# Minibinder substitutions against an Aha1-like domain

The starting binder covered a mixed surface of helices, strand residues and loops, with aromatic side chains among polar and acidic ones. This surface belonged to the target, an Activator of Hsp90 ATPase homologue 1/2-like C-terminal domain-containing protein from Alphaproteobacteria. All structures and outcomes here were computed, and none came from an assay.

Target sequence: MQGPDADASMQGPDADASMQGSDADASMQGSDADASMQGSDADAAQRTMVIERLIKAPVATVWRAWMTPGSLPQWWGPDGFACRTRRIDLRQGGDWVFDMIGPDGTVYPNHHRFTLVQPETRIDYVLHHGENGPKHADARVSFEDIGGQTRVTLRMTFLTAADYAQARDFGAVELGRQTLGKLARFVGAG

Starting binder, 65 residues: MLTLDEKLEIKAKKAFKKYPNPSSYNMGYFLAHFYRKNGVKDKETSKRLGKRFKELYEEFKKSQQ

The two are predicted to dock like this:
């Protein structure tokens, strides 16, 4: 499934409210001619998929499953799809360039460009339709310690509300949930 | 009870009517979701359905002319 993700690192909405002190201005990323509403946060929310899962494993464990080059390709994506990595560098400014291979053999070129890496806390990356392809969405992944377990929240902000509506109607939400379920299984948390 | 091919045709035609120019990645989303929802796990069946889906899209594009 993963495939359609492809794009996104427009500075999405801010991190969560606990990041006090720095959030105020990111929402001014303009969208409409009359952004008098300040409303890039409101506009972004209309085009943002939010998926979360509480994983019964410590934050460090879940973080390593995502940010280890040998691990991420093993669990990423919908069941039956495989990742074939071309290049992987999981640092801020680094890239994961790969193909998703569907069970029917179809190849979906993919590219995640990591724009922010805060250990055990947050990853931001841009999804493109392959290394030289157009932007698909911005992703922000938060890792929150909840009593020794990890709440993972994936926020994916599409370029437009119409793009989000299409992705949703094509199953992106359900497939994103499946992907976080595979992460949970990978770390032994079911 | 509809066959997998009949379900695919109905759902794909509805999707293309609503979204006439889906990206290749949205095409992938559709198939992955369809396979999951209908329990399609074997390579032979997914290959057949994937081929049929691409045919349905080409038929749809021709009908737009």

A script chose the substitutions, making each trial on the best design so far, called the parent.

## Trial 1: S24→W

Binder S24, in helix 2, only grazed target Y108. The S24→W substitution was predicted to leave affinity about the same, and was not kept. In a shifted pose, tryptophan lay against target M10, Q11, T106 and Y108, but the added contact brought no evident advantage.

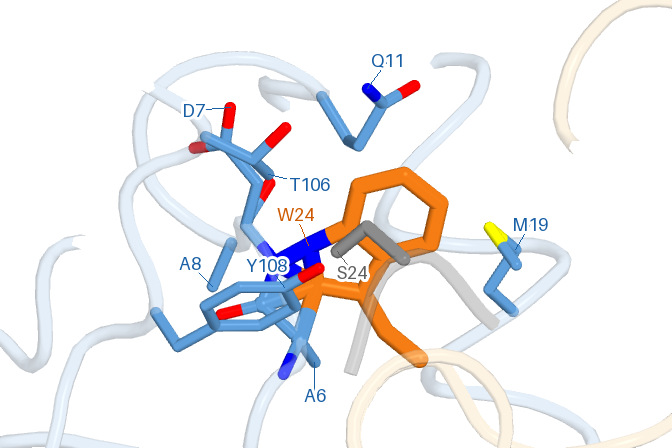
S24→W near target Q11, T106 and Y108, with the old side chain gray, the new one orange and target residues blue. These views use one predicted model apiece and draw its polar contacts as dashes; the text counts only contacts that most of the models share.

## Trial 2: Y19→D

Binder Y19, in the loop after helix 1, rested on target Q166, D169 and F170 and hydrogen-bonded to D169. Y19→D made predicted binding far worse, and the parent stayed. No reliable pose emerged. Aspartate presumably sacrificed the ring's packing while bringing negative charge near D169.

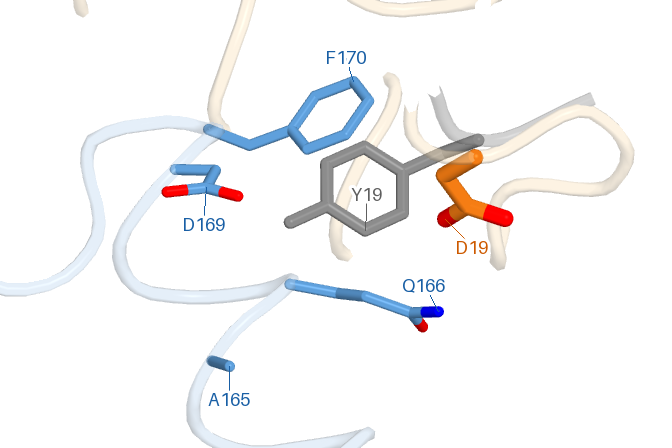
Y19→D with target A165, Q166, D169 and F170.

## Trial 3: F30→A

Binder F30, in helix 2, leaned on target F170. With F30→A built in, the binder was a looser predicted partner and was dropped. Alanine still reached F170, but a methyl group probably covered that ring less well than phenylalanine had.

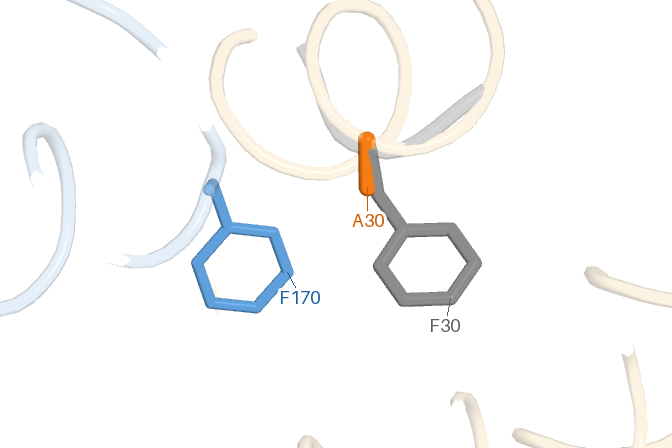
F30→A beside target F170, with the old binder laid onto the new pose.

## Trial 4: Y19→L and Y25→E

Binder Y19 engaged target Q166, D169 and F170, while Y25 in helix 2 met target N110 and H129. This variant's computed affinity was far lower than the parent's, and it was discarded. Without a dependable pose, blame could not be divided, though losing both aromatic rings was a plausible cause.

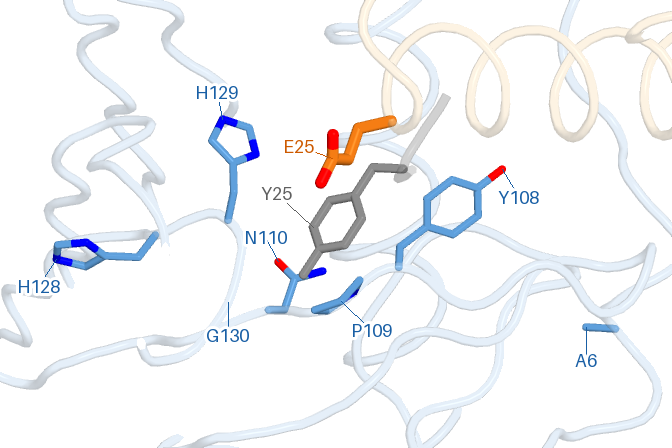
Y25→E with target Y108, N110, H128 and H129.

## Trial 5: Y25→S and L31→Q

In binder helix 2, Y25 lay against target N110 and H129, and L31 brushed target D104 and Y108. The predicted effect on affinity was detrimental, so the parent stood. The pose moved, with S25 hydrogen-bonding to target H129 and Q31 to target Y108. These bonds apparently did not repay the loss of nonpolar bulk.

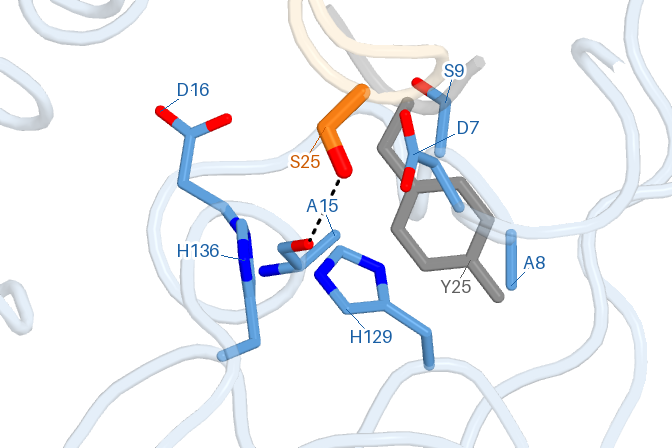
Y25→S with target D16, H129 and H136.

## Trial 6: M27→H and A32→R

In binder helix 2, M27 skimmed target F170, and A32 nestled against target P78, F81 and L175. Once both were replaced, the binder was expected to grip far more loosely, and was set aside. No trustworthy pose resulted. A long, charged arginine probably fitted alanine's hydrophobic niche poorly, although neither substitution was tested alone.

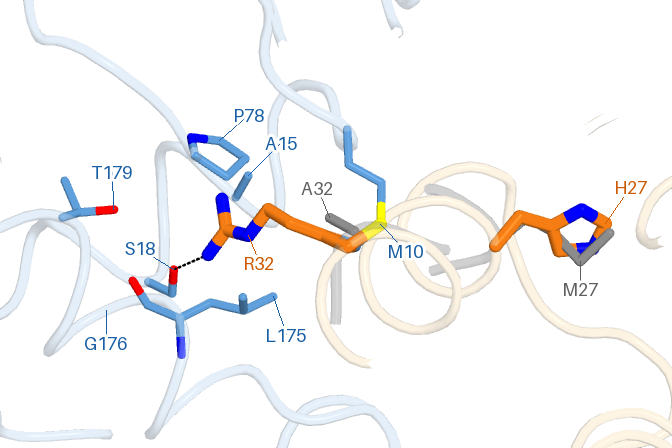
A32→R and M27→H with target P78, L175, G176 and T179.

## Trial 7: F30→D

Binder F30 contacted target F170. The F30→D substitution severely compromised predicted affinity and was rejected. Aspartate remained against F170, but the binder shifted, parting its Y25 from target N110 and its A32 from target P78. Charge beside the aromatic ring seemed costlier than simply trimming to alanine.

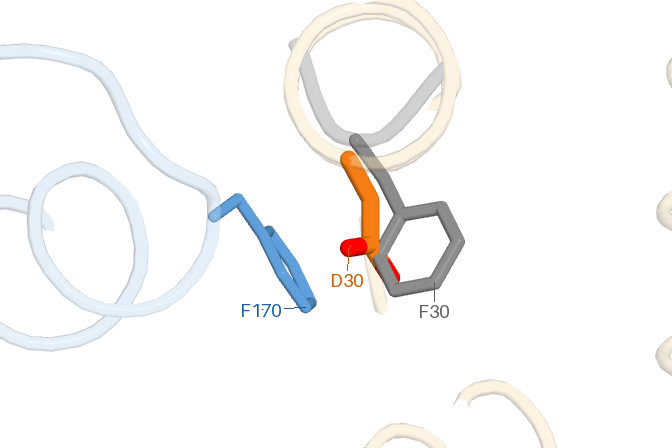
F30→D beside target F170.

## Trial 8: G28→M and H33→F

In binder helix 2, G28 scarcely reached target Y108, and H33 sat against target G171, E174 and L175. The pair improved predicted binding, and this design became the parent.

In the new pose, M28 reached target F81, M100 and Y108, and F33 met target S9, M10, E174 and L175. Binder Y35 also gained target F81. Greater hydrophobic burial probably helped, though each substitution's share was unresolved.

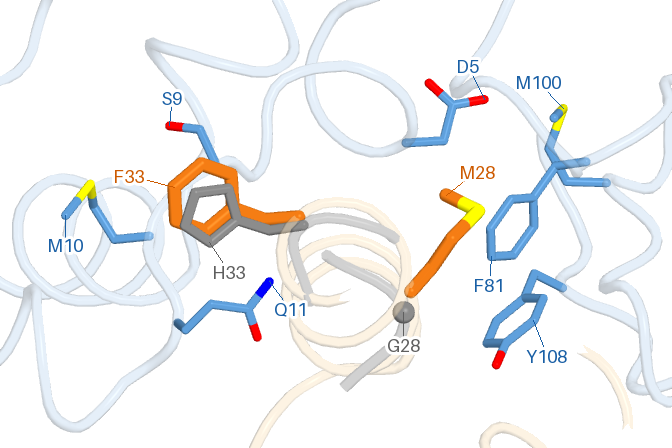
H33→F and G28→M with target S9, M10, F81, M100 and Y108.

## Trial 9: S24→T and F30→V

In this parent, S24 hydrogen-bonded to target H129, and F30 rested on target F170. With both substitutions, the binder was modelled as a looser partner and was not retained. The pose shifted, leaving T24 against target Y108 and V30 against F170. The lost hydrogen bond, the smaller side chain at 30, or both could have been responsible.

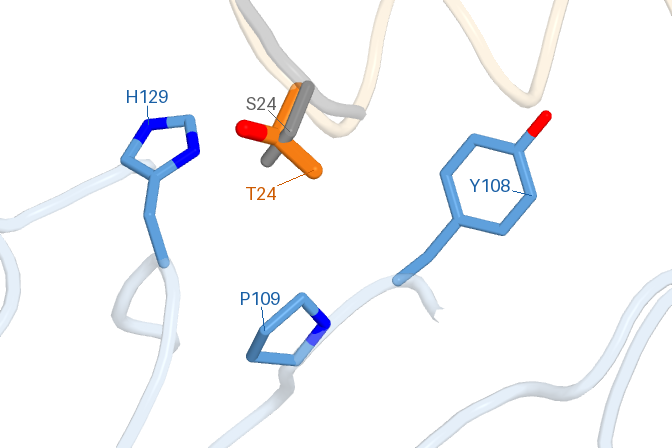
S24→T with target Y108, P109 and H129, the old binder laid onto the new pose.

## Trial 10: N26→F

Binder N26, in helix 2, touched target Q166 and F170. Variant N26→F had higher computed affinity than the parent and replaced it. Phenylalanine kept both contacts and added target H136, D163 and A167, suggesting that it filled space asparagine had left open. As the pose adjusted, target F170 gained binder F33 and lost binder P22.

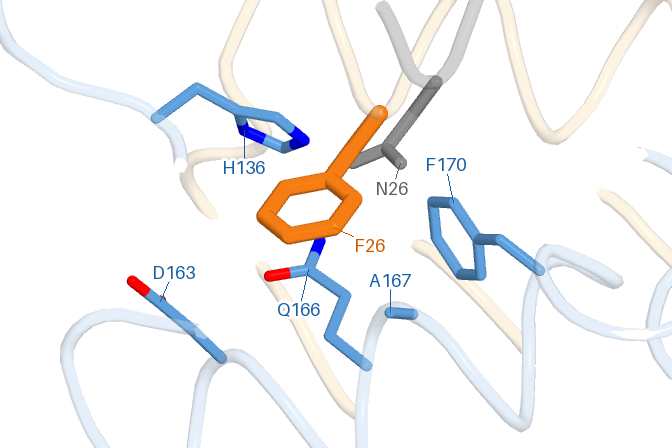
N26→F with target H136, D163, Q166, A167 and F170.

## Trial 11: F33→Q

Binder F33 now covered target F170, G171, E174 and L175. The effect of F33→Q on predicted affinity was strongly detrimental, so phenylalanine stayed. Glutamine retained only G171, and in the shifted pose binder Y35 lost target F81. A flexible polar chain probably could not replace a ring bridging F170 and L175.

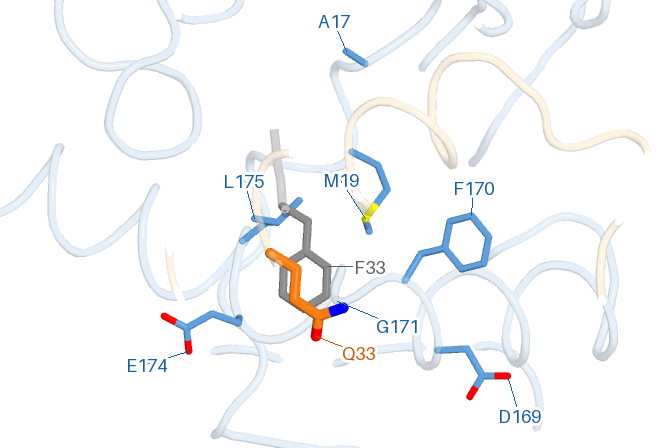
F33→Q with target F170, G171, E174 and L175.

## Trial 12: S46→Q

Binder S46, in helix 3, lay against target P103. Once S46→Q was made, the binder was expected to grip about as tightly as the parent, which was retained. Glutamine still met P103, and the altered pose brought binder K51 against target D104. The position seemed to tolerate either polar side chain.

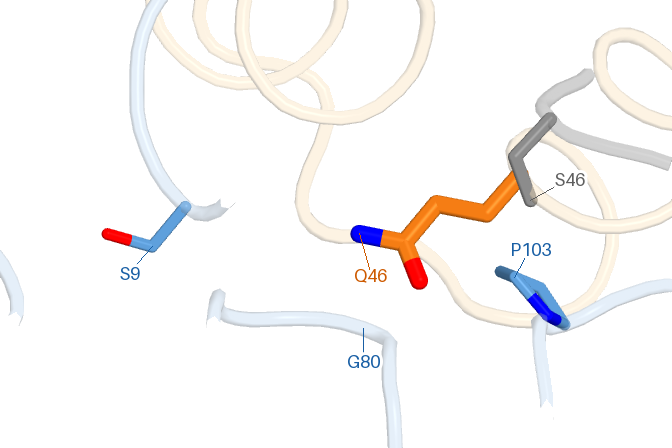
S46→Q with target S9, G80 and P103.

## Trial 13: Y25→I and M28→G

Binder Y25 hydrogen-bonded to target N110 and also touched L127, H129 and H136, while binder M28 met target F81, M100 and Y108. The two substitutions largely spared predicted affinity, and the parent stayed.

The pose moved, I25 kept only H129 and H136, and G28 just grazed Y108. These reduced contacts did not explain the tie, which might have concealed opposing effects.

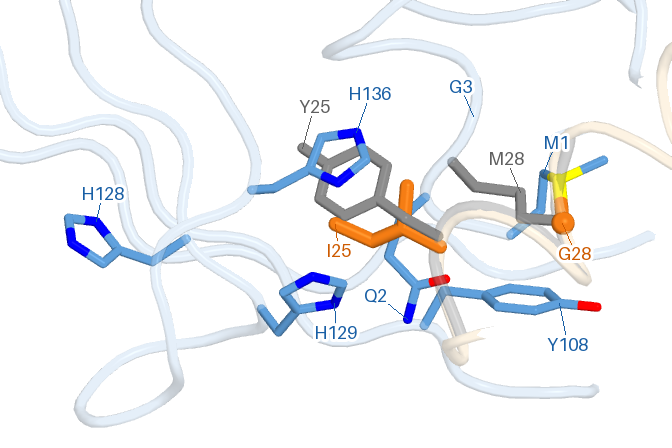
Y25→I and M28→G with target Y108, H128, H129 and H136.

## Trial 14: K11→Y and A15→I

In binder helix 1, K11 had no lasting target contact, and A15 touched target F170. The pair made predicted binding worse and was dropped. Both new side chains met F170, and Y11 also reached target M10. However, the binder shifted, and target D169 lost its salt bridge with binder K18 and its hydrogen bond with binder Y19. Those losses probably outweighed the added packing.

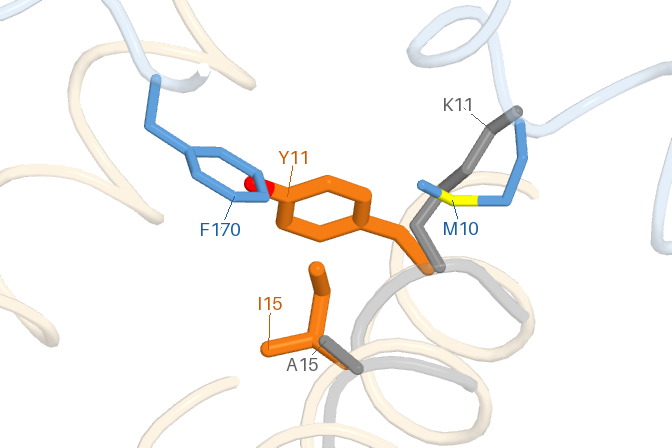
K11→Y and A15→I with target M10 and F170, the old binder laid onto the new pose.

## Trial 15: Y19→N

Binder Y19 still lay across target Q166, D169 and F170, hydrogen-bonding to D169. With Y19→N introduced, the binder was a looser predicted partner, so tyrosine stayed. Asparagine hardly reached Q166, and in the shifted pose binder F26 lost target H136, D163 and A167. Tyrosine's reach may therefore have helped to seat helix 2.

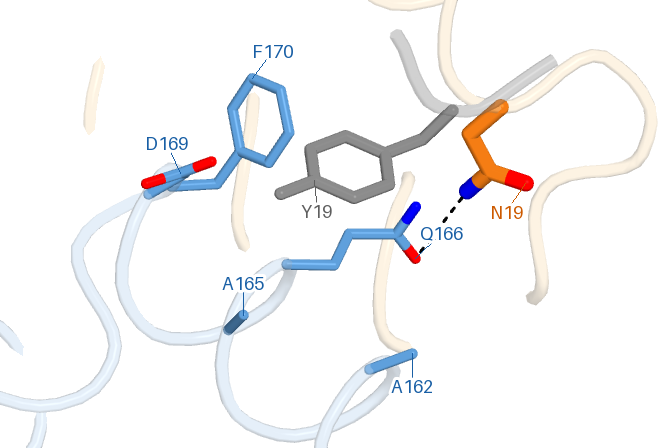
Y19→N with target Q166, D169 and F170.

## Trial 16: F26→E and R36→Y

Binder F26 contacted target H136, D163, Q166, A167 and F170. Further along helix 2, R36 touched target Q178 and formed a salt bridge with E174. The variant's computed affinity was lower than the parent's, and it was discarded.

E26 hydrogen-bonded to Q166 but lost H136 and D163, while Y36 rested on E174. Binder Y29 also lost target H136. Exchanging the ring at 26 for a charge was a plausible cause, though it was not isolated.

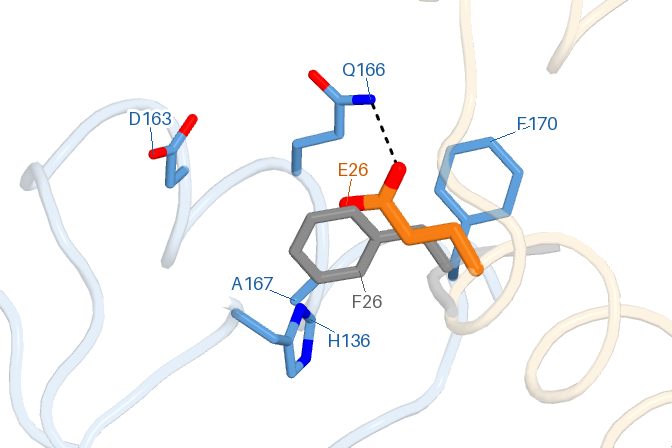
F26→E with target H136, D163, Q166, A167 and F170.

## Trial 17: Y25→I and R36→Y

Binder Y25 engaged target N110, L127, H129 and H136, and binder R36 met target E174 and Q178. The predicted effect on affinity was beneficial, and both substitutions were kept.

In the adjusted pose, I25 lay against H129 and H136, Y36 hydrogen-bonded to E174, and binder L31 gained target F81. Helix 2 may have settled more favorably. Neither substitution had been tried alone, so the credit belonged to the pair.

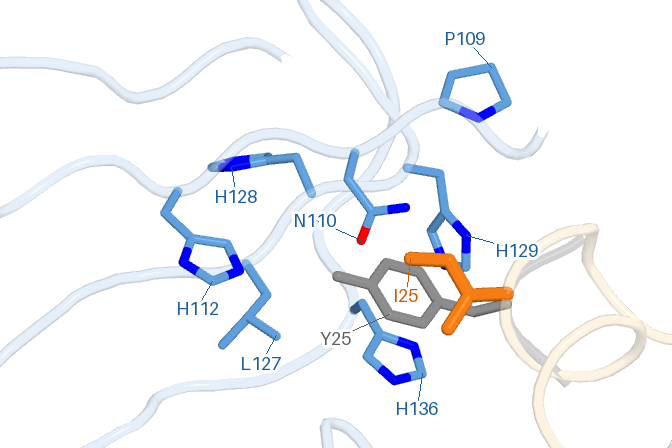
Y25→I with target N110, L127, H129 and H136.

## The resulting design

The best design came from trial 17 and carried Y25→I, N26→F, G28→M, H33→F and R36→Y. Its predicted binding was far better than the starting design's, and its interface was modelled with confidence.

Final binder: MLTLDEKLEIKAKKAFKKYPNPSSIFMMYFLAFFYYKNGVKDKETSKRLGKRFKELYEEFKKSQQ

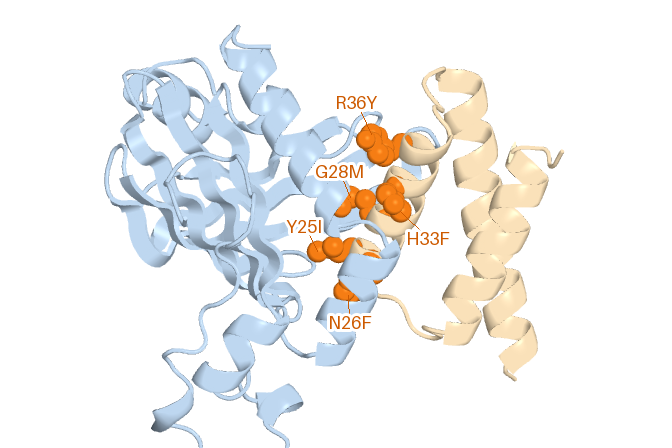
The whole final complex, with the target pale blue, the binder pale orange and side chains that differ from the start as orange spheres.

## What the predictions favored

The predictions favored an aromatic face on binder helix 2, with F26, F30 and F33 gathered around target F170. Single substitutions supported each of these rings, as they did loop residue Y19, which joined K18 in holding target D169.

Evidence elsewhere was less direct. The best design placed small A32 against target P78, F81 and L175, and hydrophobic M28 against target F81, M100 and Y108. Binder I25 and Y36 were favored together, beside the target's histidines and E174 respectively. Binder Y29 hydrogen-bonded to target H136 but was never varied, while enlarging positions 24 or 46 alone offered no clear gain.

The predictions argued against shrinking the rings at binder positions 19 and 30, or exchanging those at 19, 30 and 33 for acidic or amide side chains. Paired substitutions also suggested avoiding charge at 26 and 32, and extra bulk in helix 1 that drew the binder away from target D169.